The target is the exodeoxyribonuclease 7 small subunit from Pseudomonadota.

Target sequence: MSADVKAMSFEDALRELEQVVGKLERGEVPLDDSIALYERGAKLKKRCEAKLKEAEEKVAKLTLDGDGQPTGTEPLDG

Starting minibinder: QSVKLHKKKIKLQKKNLNIKFKLIFKIVKAREDDDDDEDEEEIEELKEQLKESKSELREVRKEIKAAQ

Backbone model:
Amino acid sequence: MSADVKAMSFEDALRELEQVVGKLERGEVPLDDSIALYERGAKLKKRCEAKLKEAEEKVAKLTLDGDGQPTGTEPLDG
Amino acid sequence: QSVKLHKKKIKLQKKNLNIKFKLIFKIVKAREDDDDDEDEEEIEELKEQLKESKSELREVRKEIKAAQ
Repeated sequence: MSADVKAMSFEDALRELEQVVGKLERGEVPLDDSIALYERGAKLKKRCEAKLKEAEEKVAKLTLDGDGQPTGTEPLDG
Repeated sequence: QSVKLHKKKIKLQKKNLNIKFKLIFKIVKAREDDDDDEDEEEIEELKEQLKESKSELREVRKEIKAAQ
């Protein structure tokens, strides 16, 4: 089911992107299907990028805010 | 150290993603243009880059699992 890429998890989007690569590498698809796969791949890439940006921001905030809920500073001493 | 490893993982995931999409683009472009010589060489180079980058990611995943 490839209905709504914007709702896909990172793992699902990445898995489908890898399937697109595999199909194209094998060269077993007609040109029209190749163009459709490229367009789908662009959407999947964009979704993966969005999820990676979210993950990057979460990791960067682990020492500042913890889980991104607490506000303010945490000047513990160190 | 966990934070540093997860940052490294994300960086490699971004790299792999970019390589995969470049590969998709070049393969489709090569089929559209019928210009095989230069596109085939670029495709093969991208496949090698992807192979190396996947190996790097696999190593980082091992480190993260060992640190759990």

All structures and binding outcomes here are computed predictions, with no experimental measurements behind them.

Q: What do the swaps V3I/E32D do to the starting binder?

A: They are predicted to be tolerated, with no real gain. Binder Ile3 keeps valine's contact with target Leu62 and also reaches Thr63, while binder position 32 only grazes target Leu31 with either acid. The starting design remains the parent sequence, on which the next variant is built.

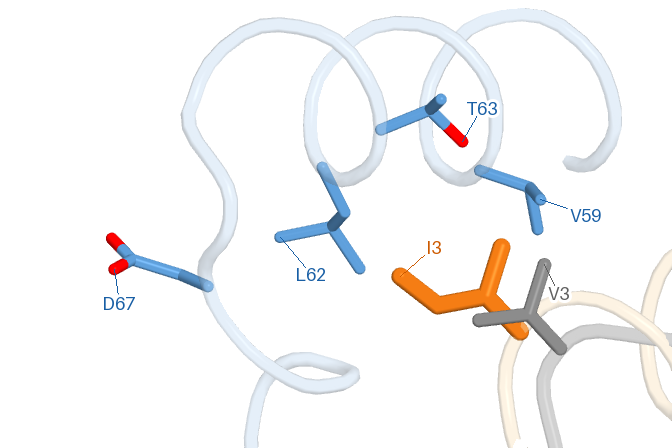
V3I is shown near target Val59, Leu62 and Thr63, with the old side chain gray, the new one orange and target residues blue. These views use one predicted model apiece and draw its polar contacts as dashes; the discussion ignores those that don't recur across predictions.

Q: How does the binder fare with K7L/F21L?

A: Predicted binding is weaker, so neither swap is kept. Binder Leu7 rests on target Val59 as lysine does. Binder Phe21 lies against target Tyr38, Gly41, Ala42 and Lys45, but leucine misses Gly41, and neighboring contacts rearrange. A broad ring may fill the space over glycine better, although either swap could be responsible.

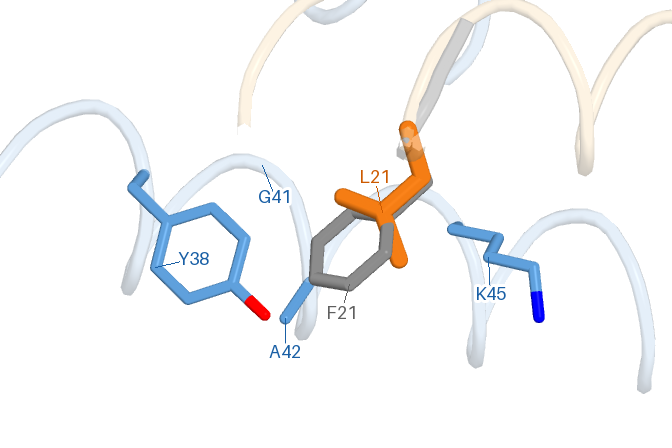
F21L is shown beside target Tyr38, Gly41, Ala42 and Lys45.

Q: What happens with H6S/L17R/I24M/R31L?

A: The calculation strongly disfavors this variant, and it is dropped. It cannot be placed reliably, so its contacts are unknown. In the parent sequence, Leu17 meets target Lys45, Cys48 and Glu49, Ile24 sits in a hydrophobic patch, and Arg31 makes hydrogen bonds. Disturbing these together may be too much, but no single swap can be blamed.

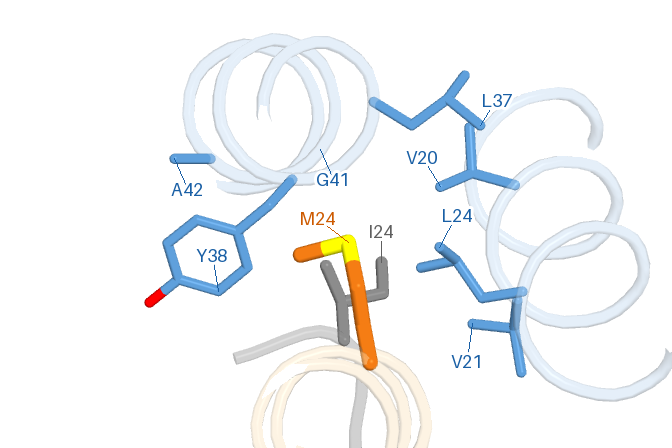
I24M appears among target Val20, Val21, Leu24 and Tyr38.

Q: How does L17V/K20L compare with the parent sequence?

A: The modelled interaction gets stronger, and both swaps are carried forward. Binder Val17 retains target Lys45 and Cys48 and trades Glu49 for Phe10. Binder Leu20 gives up lysine's salt bridge to target Glu18 but lies against Leu17, Glu18 and Val21 of the target, and binder Leu23 now meets Val21 too. Wider hydrophobic contact plausibly outweighs the lost charge pair.

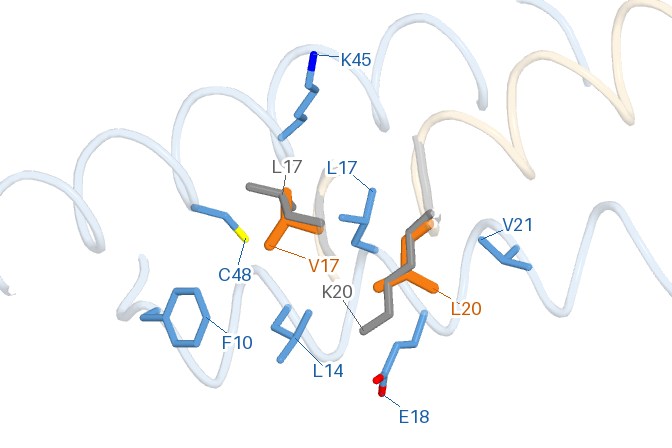
L17V/K20L is shown with target Phe10, Leu17, Glu18, Val21, Lys45 and Cys48.

Q: What is the effect of K4E/L20Y/I24V/E32L?

A: Predicted binding is about the same, and the parent sequence stays. Binder Tyr20 reaches target Leu14 in place of Val21, and binder Leu32 settles on target Leu31. The binder's smaller Val24 lets go of target Leu17 and Val21, while position 4 stays unengaged. Gains and losses may cancel.

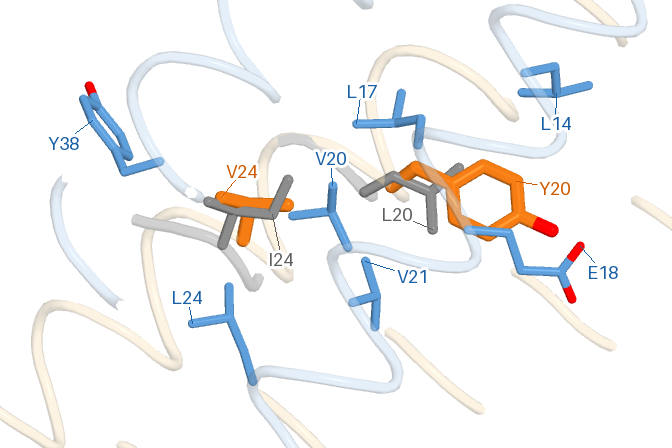
L20Y/I24V appears against target Leu14, Leu17, Val20, Val21 and Tyr38.

Q: What does the calculation make of K7V/I10M/F25Y/K47R?

A: The predicted effect is negative, so these swaps are left behind. Binder Val7 nearly loses target Val59, although binder Met10 picks it up. Binder Tyr25 still meets target Tyr38, and binder Arg47 keeps the salt bridge to target Glu25 without lysine's close packing. Looser contact at positions 7 and 47 is one possible cause.

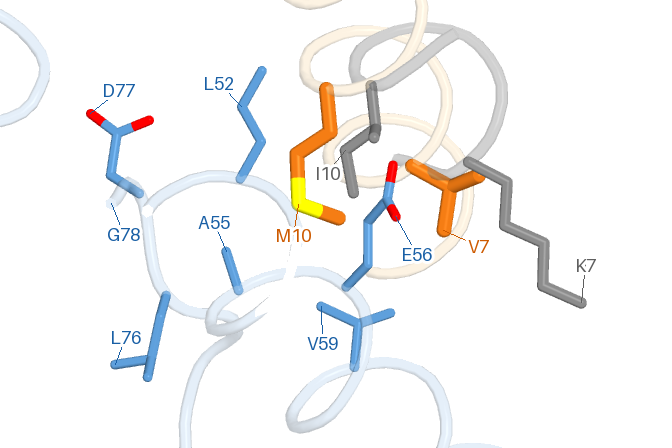
K7V/I10M is drawn near target Ala55, Glu56 and Val59.

Q: What follows from V17A/V28F?

A: The pair is predicted to be damaging and is not retained. Binder Ala17 holds only target Cys48, losing Phe10 and Lys45. Binder Phe28 gains target Ile35 and Tyr38 but leaves target Leu24, and other contacts shift along the helix. Alanine may be too small for its site, phenylalanine too large for its own, or both.

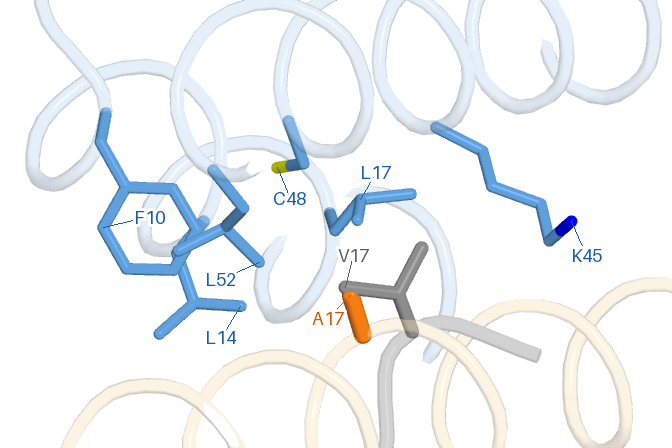
V17A is shown with target Phe10, Lys45 and Cys48.

Q: How does the design respond to K4Q/Q13I?

A: The modelled interaction is essentially unchanged, and the parent sequence stands. Binder Ile13 touches target Phe10 and Leu52 just as glutamine does, and binder position 4 again has no lasting partner. Even beside these nonpolar residues, a more hydrophobic side chain brings no evident benefit.

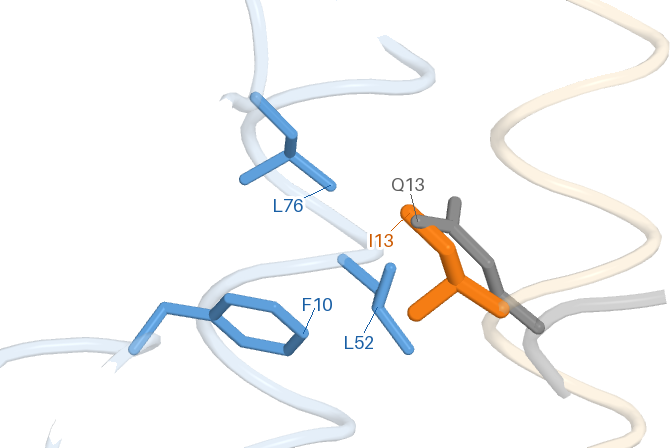
Q13I appears next to target Phe10, Leu52 and Leu76.

Q: What comes of L23Y/F25L?

A: Predicted binding is much weaker, and the variant is discarded. Binder Tyr23 keeps target Val21 and adds a hydrogen bond to Glu25, while binder Leu25 still touches target Tyr38. Packing is lost between binder Val28 and target Ser34, and between binder Lys47 and target Glu25. Removing the aromatic ring at binder position 25 may matter, but the contacts do not readily explain so large a drop.

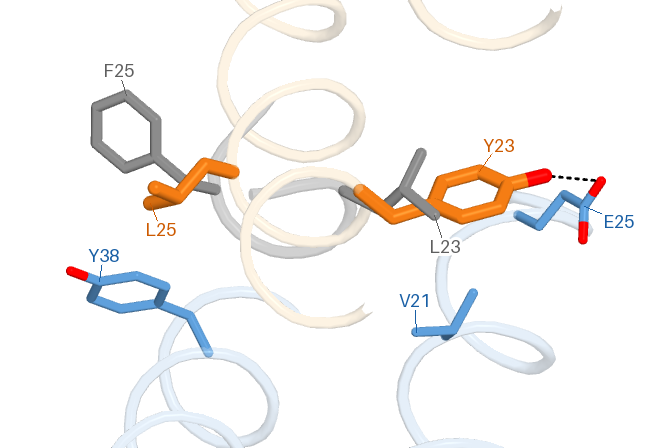
L23Y/F25L is shown beside target Val21, Glu25 and Tyr38.

Q: Where does H6L/L20K leave the binder?

A: The modelled interaction gets weaker, so the parent sequence is kept. Binder Leu6 makes firmer contact with target Val59. Binder Lys20 restores the salt bridge to target Glu18 while lying along target Leu14, Leu17 and Val21. Together with L17V/K20L, this suggests that a charged group suits this largely nonpolar spot less well than leucine, though neither variant isolates the swap.

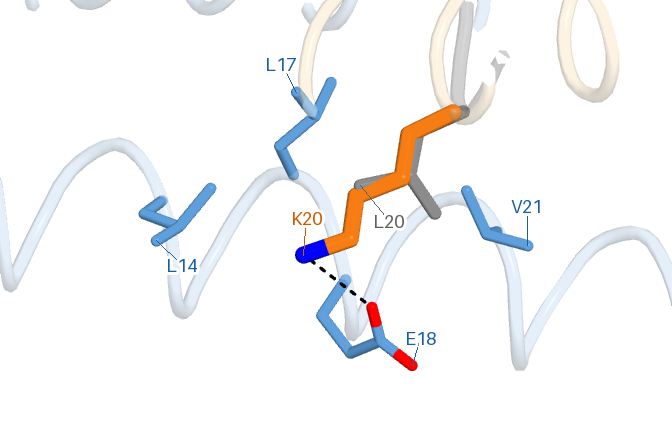
L20K is drawn among target Leu14, Leu17, Glu18 and Val21.

Q: What happens with R31I/E32A?

A: The pair is predicted to be advantageous and joins the parent sequence. Binder Arg31 hydrogen-bonds to target Ser34 and the backbone of Val29, whereas isoleucine leans on target Leu31. Binder Ala32 only brushes that leucine, as glutamate does, and binder Ile27 loses target Glu25. Hydrogen bonds must compete with water, so covering a nonpolar side chain may be worth more here.

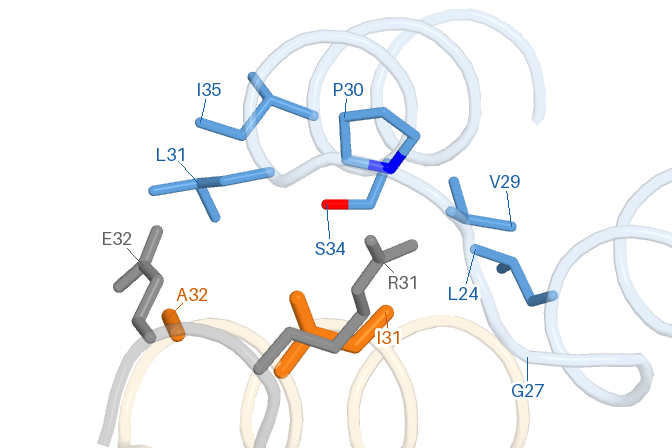
R31I/E32A is shown near target Val29, Leu31, Ser34 and Ile35.

Q: How does Q1S/I27K/S53N/E63Q fare?

A: It is favored by the calculation, and all four swaps are carried forward. Binder Lys27 keeps isoleucine's contact with target Leu24 and adds packing and a salt bridge with Glu25. Nearby, binder Val28 gains target Tyr38 and binder Ile31 gains target Ser34. The other swapped positions make no stable contact, so lysine, with its nonpolar stem and charged tip, is the likeliest contributor, though it is not tested alone.

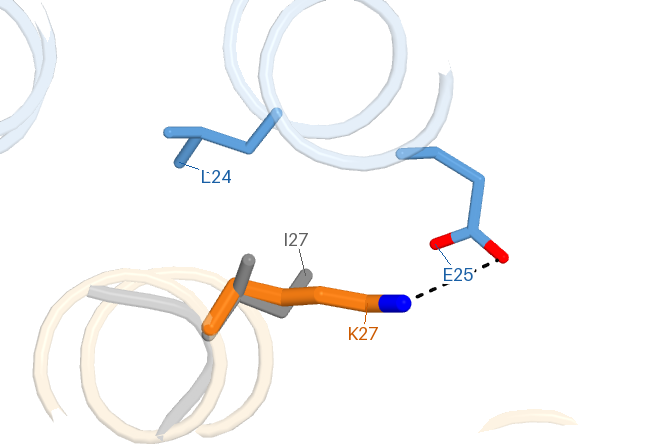
I27K appears beside target Leu24 and Glu25.

Q: What is the result of K7P/Q13N/L23M/I31V?

A: The predicted effect is strongly negative, and nothing is kept. The binder shifts on the target, its Pro7 scarcely reaches target Val59, and its Val31 loses target Ser34. Binder Asn13 and Met23 keep their predecessors' partners. Proline lacks the backbone hydrogen a helix needs, which makes it a reasonable but unproven suspect.

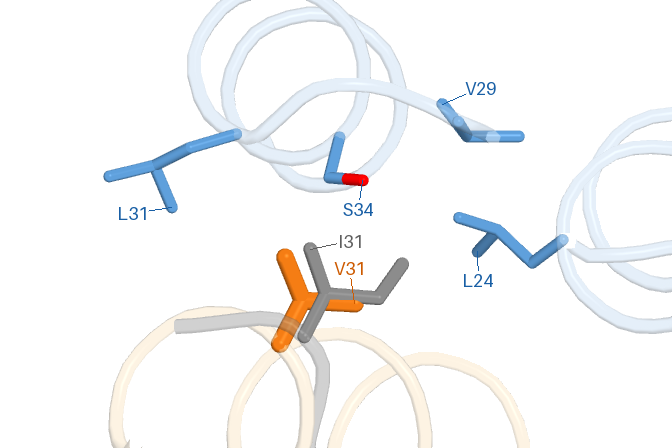
I31V is shown with target Leu24, Val29, Leu31 and Ser34.

Q: What does N18D/L20H do?

A: The predicted effect is neutral, leaving the parent sequence in place. Binder His20 covers target Leu17, Glu18 and Val21 as leucine does. Binder Asp18 loses asparagine's faint contact with target Lys45 and Glu49, and the salt bridge from binder Lys54 to target Glu18 disappears. As with tyrosine earlier, binder position 20 appears to have room for a ring.

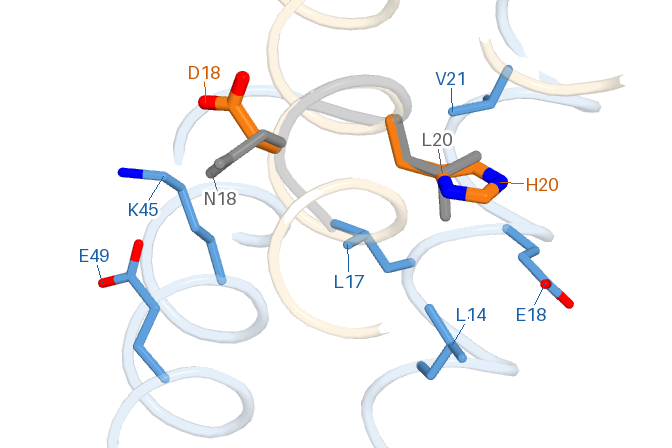
N18D/L20H is drawn with target Leu17, Glu18, Val21, Lys45 and Glu49.

Q: How does K14L/I24E/F25E/V28I compare?

A: This variant is predicted to be severely damaging and is set aside. No trustworthy bound arrangement emerges. In the parent sequence, Ile24 nestles among target Leu17, Val20, Val21, Leu24 and Tyr38, and Phe25 rests on that same tyrosine. Burying negative charges there would probably be costly, although the other swaps may contribute.

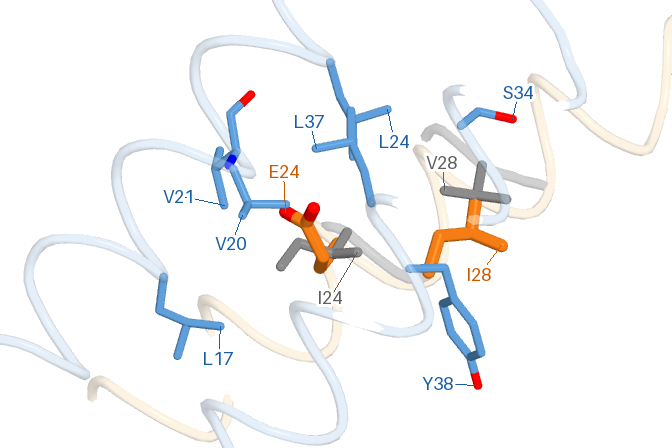
I24E/V28I is overlaid on the parent sequence's pose, near target Leu17, Val20, Val21, Leu24, Ser34 and Tyr38.

Q: What about K14L/K47Y?

A: Predicted binding hardly changes, and the swaps are not adopted. Binder Leu14 keeps target Leu52 but loses the salt bridge to Glu56. Binder Tyr47 replaces a salt bridge to target Glu25 with packing, and binder Ile10 gains target Leu52. These charge pairs seem replaceable, which also makes K14L a less likely cause of the previous variant's decline.

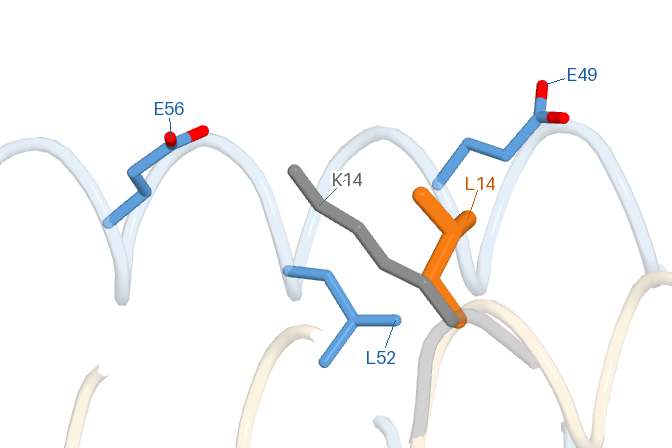
K14L appears near target Glu49, Leu52 and Glu56.

The best design overall carries Q1S/L17V/K20L/I27K/R31I/E32A/S53N/E63Q. Its predicted binding is far stronger than that of the starting design, and its interface is modelled with confidence.

Final sequence: SSVKLHKKKIKLQKKNVNILFKLIFKKVKAIADDDDDEDEEEIEELKEQLKENKSELREVRKQIKAAQ

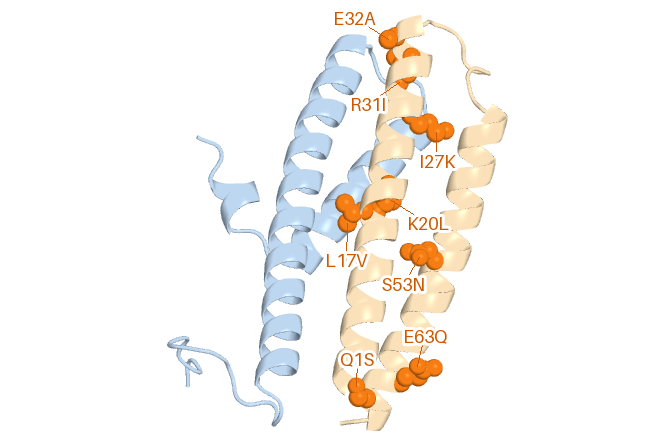
The whole final complex is shown with the target pale blue, the binder pale orange and side chains that differ from the start as orange spheres.

For this target, the predictions favor a binder helix with a continuous nonpolar face. At its center, binder Ile24 and Val28 cover the patch around target Leu24 and Tyr38, while binder Phe21 and Phe25 both meet that tyrosine. On either side, medium-sized hydrophobic residues are favored: binder Val17 toward target Phe10 and Cys48, binder Leu20 over target Leu17 and Val21, and binder Ile31 against target Leu31. Binder position 20 also appears to accept tyrosine or histidine.

Charge seems best placed at the edge of this face, where binder Lys27 can lie on target Leu24 and pair with Glu25. An added salt bridge or hydrogen bond does not by itself guarantee a predicted gain.

The calculation disfavors variants with acids at binder positions 24 and 25, alanine or arginine at 17, lysine at 20, phenylalanine at 28, or proline in the contact helix. Every variant that replaces binder Lys7, Phe21, Leu23 or Phe25 also fares worse. Because these swaps always come with others, the individual causes remain uncertain, but the predictions favor keeping those residues and a closely fitted, uncharged center.